User: The target is ferric uptake regulation protein: MAKVKDLFRDYLAKHGLKVTRQREIILEGFMSSPSHLSAEELYLRLRKDHPNIGYATVYRTMKLLADSGIASERHFGDRQTRYEPNTSEDHHYHLICNSCGRIIEFEDAKIETLLQQTAADHQFTLSHQRLELYGLCPSCQGG

The starting minibinder is: GPLSPEEQEELARRAAALLAILDRADPKVDRKLDRIIDREVARRLARGETVAEAAVKIVREHFGPELRQGVASLSEEERELLRKKFGDRLFQ

Expert: Every structure and outcome here is a computed prediction, with no binding measurements behind it.

User: If the starting binder acquires D30→Q and V51→P, which way would binding move?

Expert: Upward, by prediction. Binder P51 keeps valine's contacts with target E40 and Y55 and adds Y43 and L44, suggesting a snugger nonpolar fit. Binder Q30 still touches target R60 but gives up the salt bridge. Neither mutation can be credited alone, and this variant becomes the current lead.

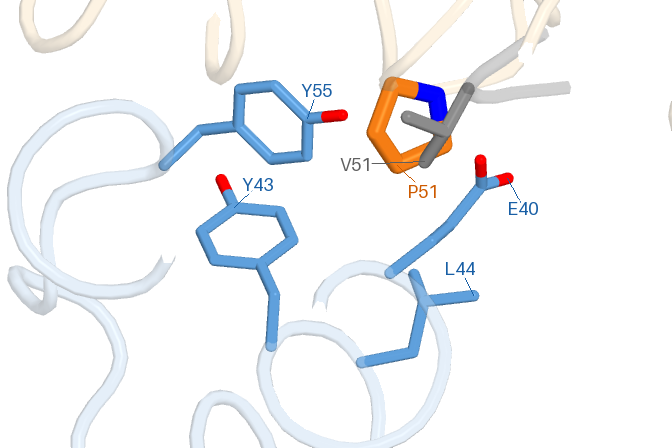
V51→P beside target E40, Y43, L44 and Y55, with the old side chain gray, the new one orange and target residues blue. Here and below, any dashes link polar atoms that lie close in one sampled model; the text follows the consensus of the predictions, so the two can differ.

User: Any binding benefit from A16→V with Q30→Y?

Expert: None; the pair is a large predicted liability. In the current lead, A16 grazes target Y59 and Q30 meets target R60. Larger side chains may crowd these spots, but the variant cannot be reliably placed on the target.

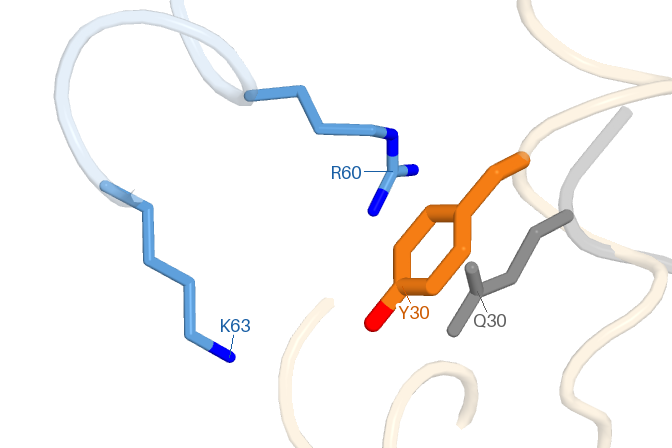
Q30→Y overlaid on the earlier pose, with target R60 and K63.

User: Does the D38→Y variant gain or lose affinity against the current lead?

Expert: It loses much of its predicted affinity. Binder D38 hydrogen-bonds to target T57 and the backbone of Y55 and A56, at a helix start, where a small carboxylate is well suited. Tyrosine probably cannot fit that role, and no dependable binding arrangement emerges.

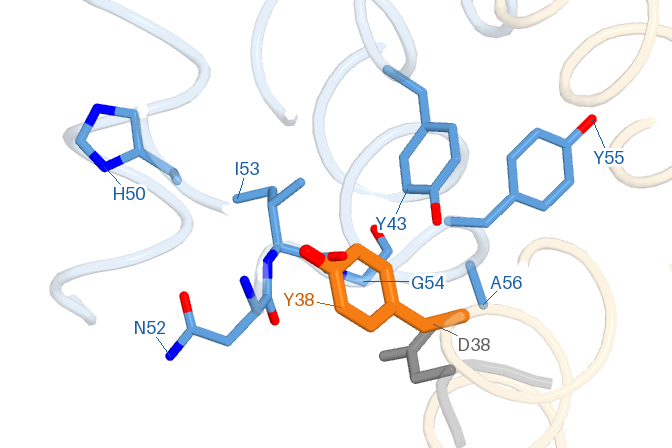
D38→Y overlaid on the earlier pose, with target residues including G54, Y55 and A56.

User: Would L11→A hurt the binder's grip?

Expert: No, predicted binding holds about steady. Neither side chain has a lasting target contact, though binder D34 settles against target R60. The mutation is not kept.

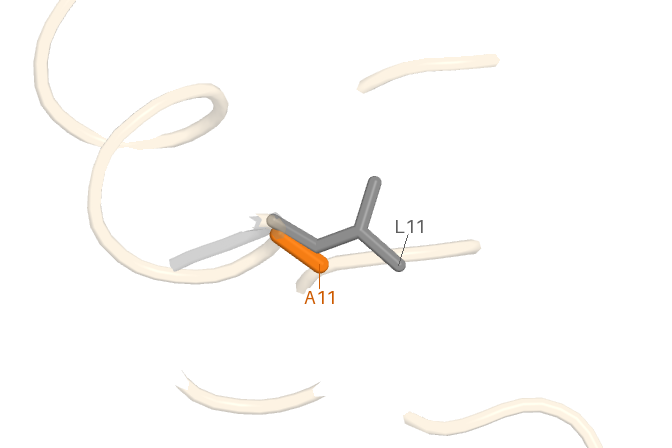
L11→A, with no target residue close enough to draw.

User: Is A52→I affinity-enhancing, affinity-reducing or affinity-neutral?

Expert: Strongly affinity-reducing, as modelled. Binder A52 just brushes target E40 and Y55. Branched isoleucine may need more room, though the variant's placement is too uncertain to tell.

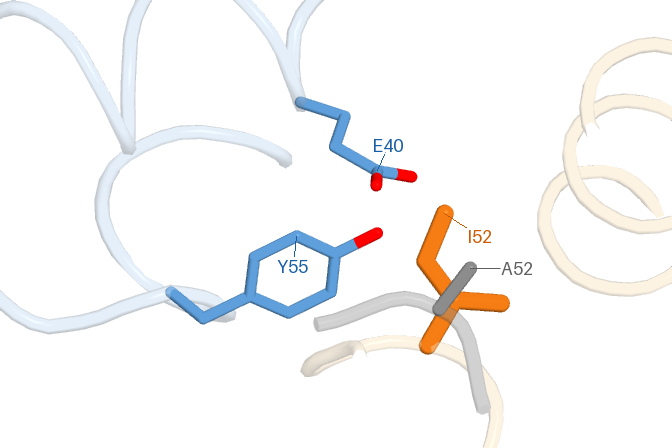
A52→I overlaid on the earlier pose, with target E40 and Y55.

User: Does E9→Y undermine what the current lead does well?

Expert: Yes, it undermines predicted binding. Binder E9 touches target R79 and hydrogen-bonds to Q80. Tyrosine lies along target D78, R79 and Q80 and bonds to their backbone, so the contacts don't explain the decline.

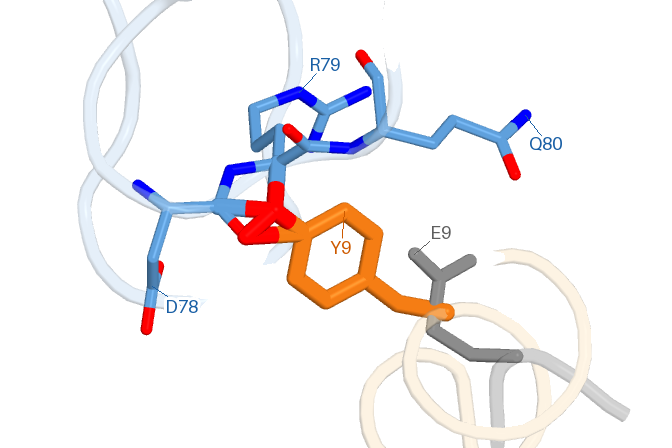
E9→Y beside target D78, R79 and Q80.

User: Suppose the current lead acquires L81→S. Where would binding go?

Expert: Upward, the prediction says, so this variant becomes the current lead. Neither residue engages the target from the binder's fourth helix. Binder D34 gains packing against target R60 while binder I37 leaves target Y55, which offers no clear explanation.

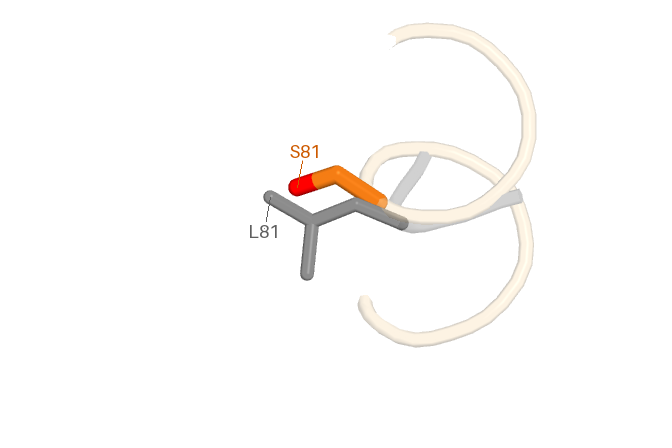
L81→S, with no target residue close enough to draw.

User: Any benefit from A12→T with D38→M?

Expert: None; predicted binding falls sharply, and no trustworthy complex emerges. Binder A12 normally rests against target Q80. Methionine cannot reproduce binder D38's hydrogen bonds, a plausible cause, although threonine may contribute.

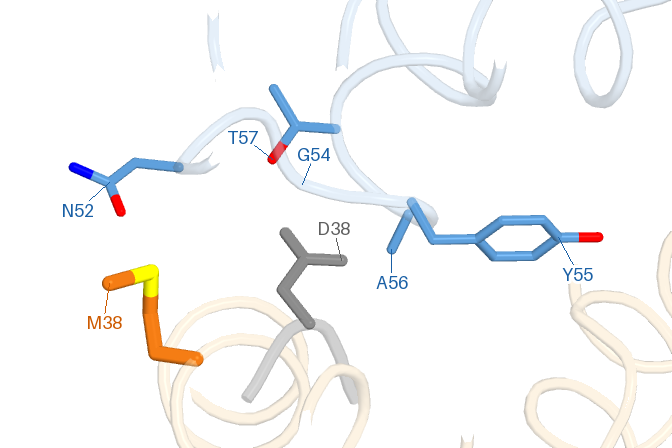
D38→M overlaid on the earlier pose, with target N52 and G54 through T57.

User: Does the variant with D23→L and D38→N gain or lose affinity?

Expert: It loses predicted affinity. Binder L23 touches target R60 without aspartate's salt bridge. Binder N38 keeps the bonds to the target's Y55 and A56 backbone but drops the one to T57. Binder A12 and D34 also lose packing, so several losses may add up.

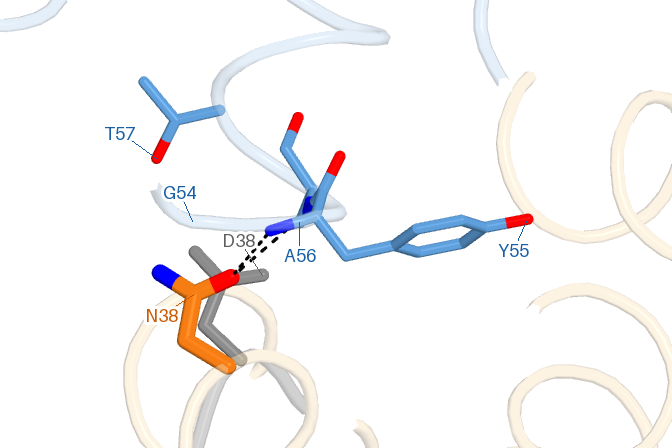
D38→N beside target G54, Y55, A56 and T57.

User: Would A20→S with D34→N hurt the grip?

Expert: Yes, it is expected to weaken greatly. Binder A20 skims target Y59, while binder D34 touches target A56 and forms a salt bridge with R60. Neither replacement holds a steady contact. The lost charge pairing may matter, but it isn't isolated here.

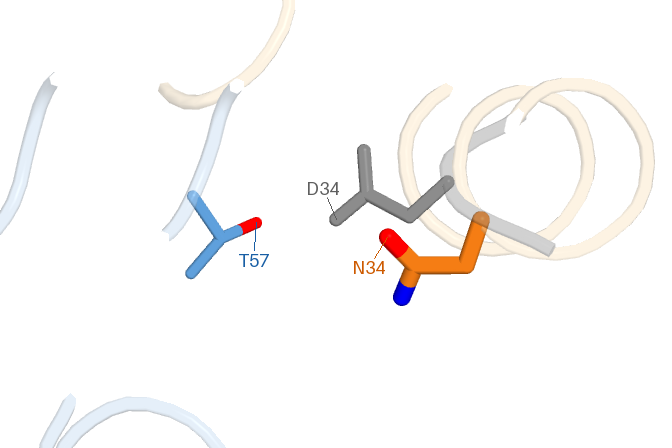
D34→N near target T57, with the old binder overlaid on the new pose.

User: How would you categorise Q30→K with D38→G?

Expert: Severely affinity-reducing in the prediction, with no reliable docking. Lysine would bring positive charge to where binder Q30 meets target R60, and glycine removes the side chain that bonds to target Y55, A56 and T57. Either could be responsible.

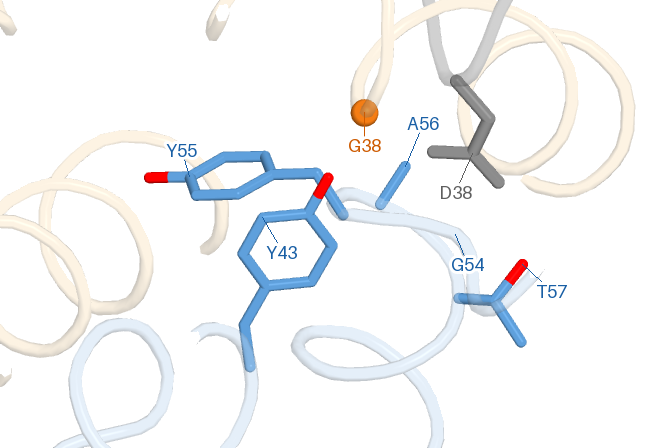
D38→G overlaid on the earlier pose, with target Y43 and G54 through T57.

User: Do E9→L and A12→S undermine the current lead?

Expert: No, predicted binding keeps pace, though neither mutation is carried forward. Binder L9 touches target D78 and Q80 without glutamate's hydrogen bonds. Binder S12 trades alanine's contact with target Q80 for a hydrogen bond to target E40, perhaps compensating.

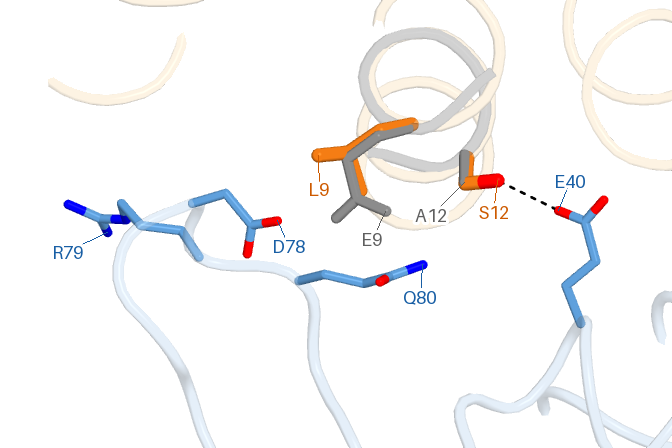
E9→L and A12→S beside target E40, D78, R79 and Q80.

User: If the current lead acquires P51→K and A52→P, which way would binding move?

Expert: Steeply downward, as computed. Both positions lose touch with the target, including the E40, Y43, L44 and Y55 patch that binder P51 covers. Binder E9 leaves target Q80 and approaches the like-charged target E41. Lysine may suit the largely nonpolar patch poorly, or the new proline may distort the binder's third helix.

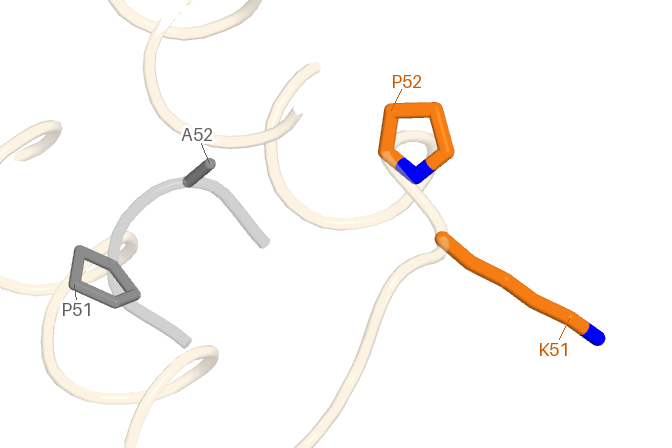
P51→K and A52→P, with the old binder overlaid on the new pose and no target residue within drawing range.

User: Any benefit from A12→D with Q30→E?

Expert: None; they are a major predicted liability. Binder A12 and Q30 touch target Q80 and R60, respectively. Aspartate might be repelled by nearby target E40, but without a credible placement the cause stays open.

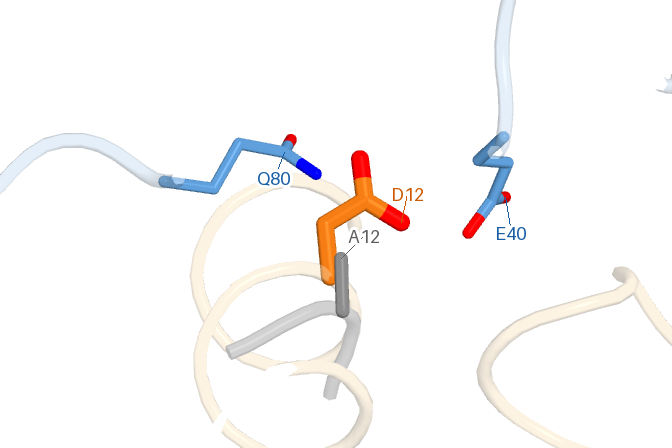
A12→D with target E40 and Q80.

User: Does the variant with R35→A and L45→E gain or lose affinity?

Expert: It gains predicted affinity and becomes the current lead. Binder L45 simply leans on target Y43 and R47, whereas E45 hydrogen-bonds to that tyrosine and forms a salt bridge with the arginine. Binder A15 also meets target Y55, and binder A20's backbone bonds to target Y59. The polar matching plausibly helps, though binder position 35, without steady contacts before or after, could act indirectly.

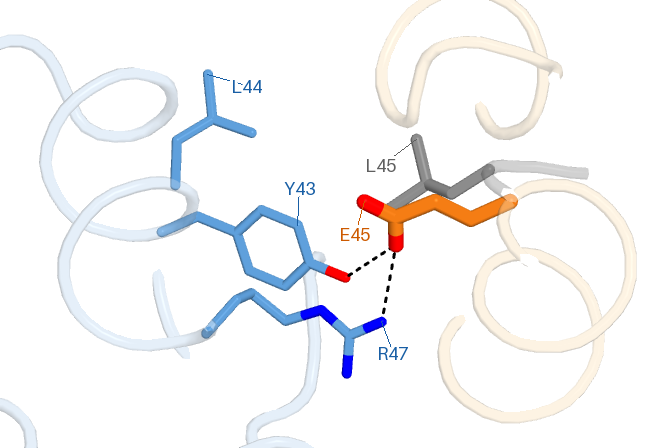
L45→E beside target Y43, L44 and R47.

User: Would R13→A with L19→I hurt the grip?

Expert: Yes, modelled binding weakens. Binder R13 bonds to target D78's backbone and lies against R79 and Q80, while alanine scarcely reaches Q80. Binder I19 retains target Y55, A56 and Y59 but loses leucine's hold on R60, and binder A20's bond to target Y59 disappears. Either mutation could account for the decline.

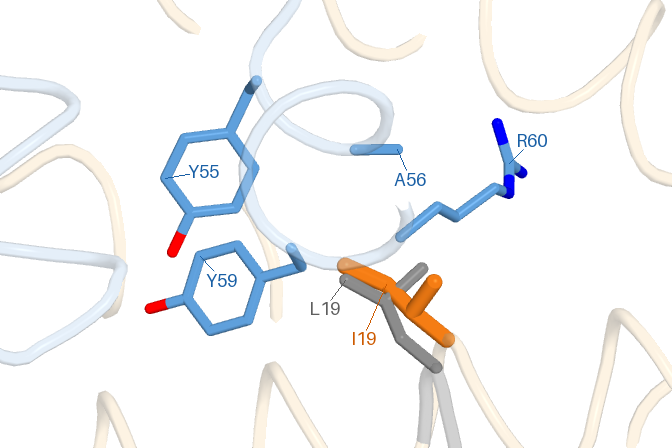
L19→I beside target Y55, A56, Y59 and R60.

User: How would you categorise binder R47→A with A55→L?

Expert: Markedly affinity-reducing, by prediction. Binder position 47 has no stable contact either way. Binder A55 sits against target Y55, but leucine loses that contact, and binder E9 and A12 lose contacts with target Q80. The extra bulk may shift the binder.

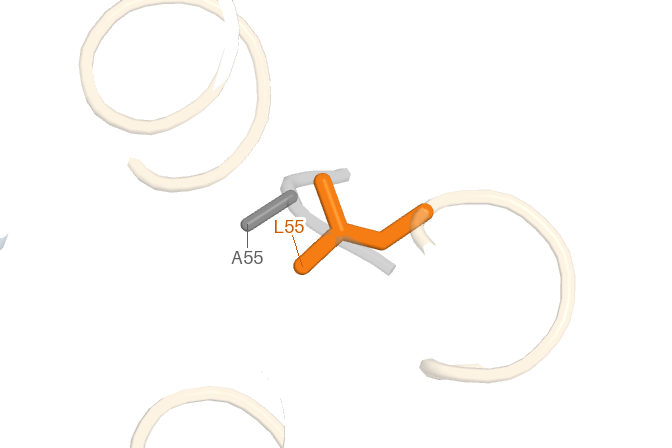
A55→L, with the old binder overlaid on the new pose and no target residue within drawing range.

User: Do A12→Q and A55→L undermine the current lead?

Expert: Yes, predicted binding suffers badly. Binder L55 does touch target Y55 here, while binder Q12 keeps target E40 but loses Q80. Binder E9 and R13 also shed contacts with target Q80 and R79, respectively. Both leucine variants disturb contacts with this loop, suggesting that binder position 55 needs to be small, though neither isolates the mutation.

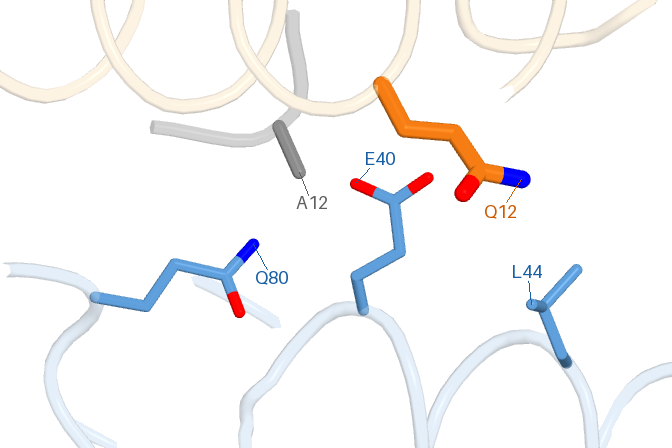
A12→Q beside target E40, L44 and Q80.

User: Which design is best overall?

Expert: The one carrying D30→Q, R35→A, L45→E, V51→P and L81→S, predicted to bind far better than the start: GPLSPEEQEELARRAAALLAILDRADPKVQRKLDAIIDREVARREARGETPAEAAVKIVREHFGPELRQGVASLSEEERESLRKKFGDRLFQ

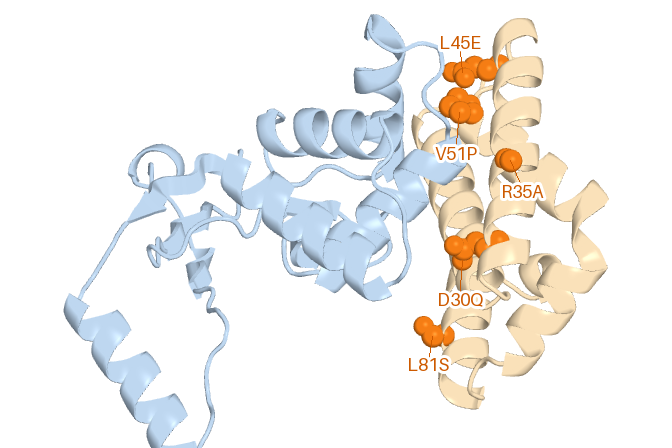
The final complex, with the target pale blue, the binder pale orange and side chains that differ from the start as orange spheres.

User: What does this target want from a binder?

Expert: The predictions favor aspartate at binder position 38, hydrogen-bonding to the target's Y55–T57 helix start. Every variant replacing it fares worse, though only tyrosine is tried alone. They also favor acids facing the target's arginines: binder D23 and D34 at target R60, and binder E45 at target R47 and Y43.

Around target Y55, they favor close nonpolar packing from binder L19, V41 and P51, with small alanines at 16, 52 and 55. Binder E9, A12 and R13 hold the target's D78–Q80 loop, where leucine at 9 with serine at 12 is tolerated.

They disfavor enlarging those alanines beyond serine, putting tyrosine at binder position 9, and removing the acids at 23, 34 or 38. Much of this rests on paired mutations, so the preferences at individual positions remain inferences.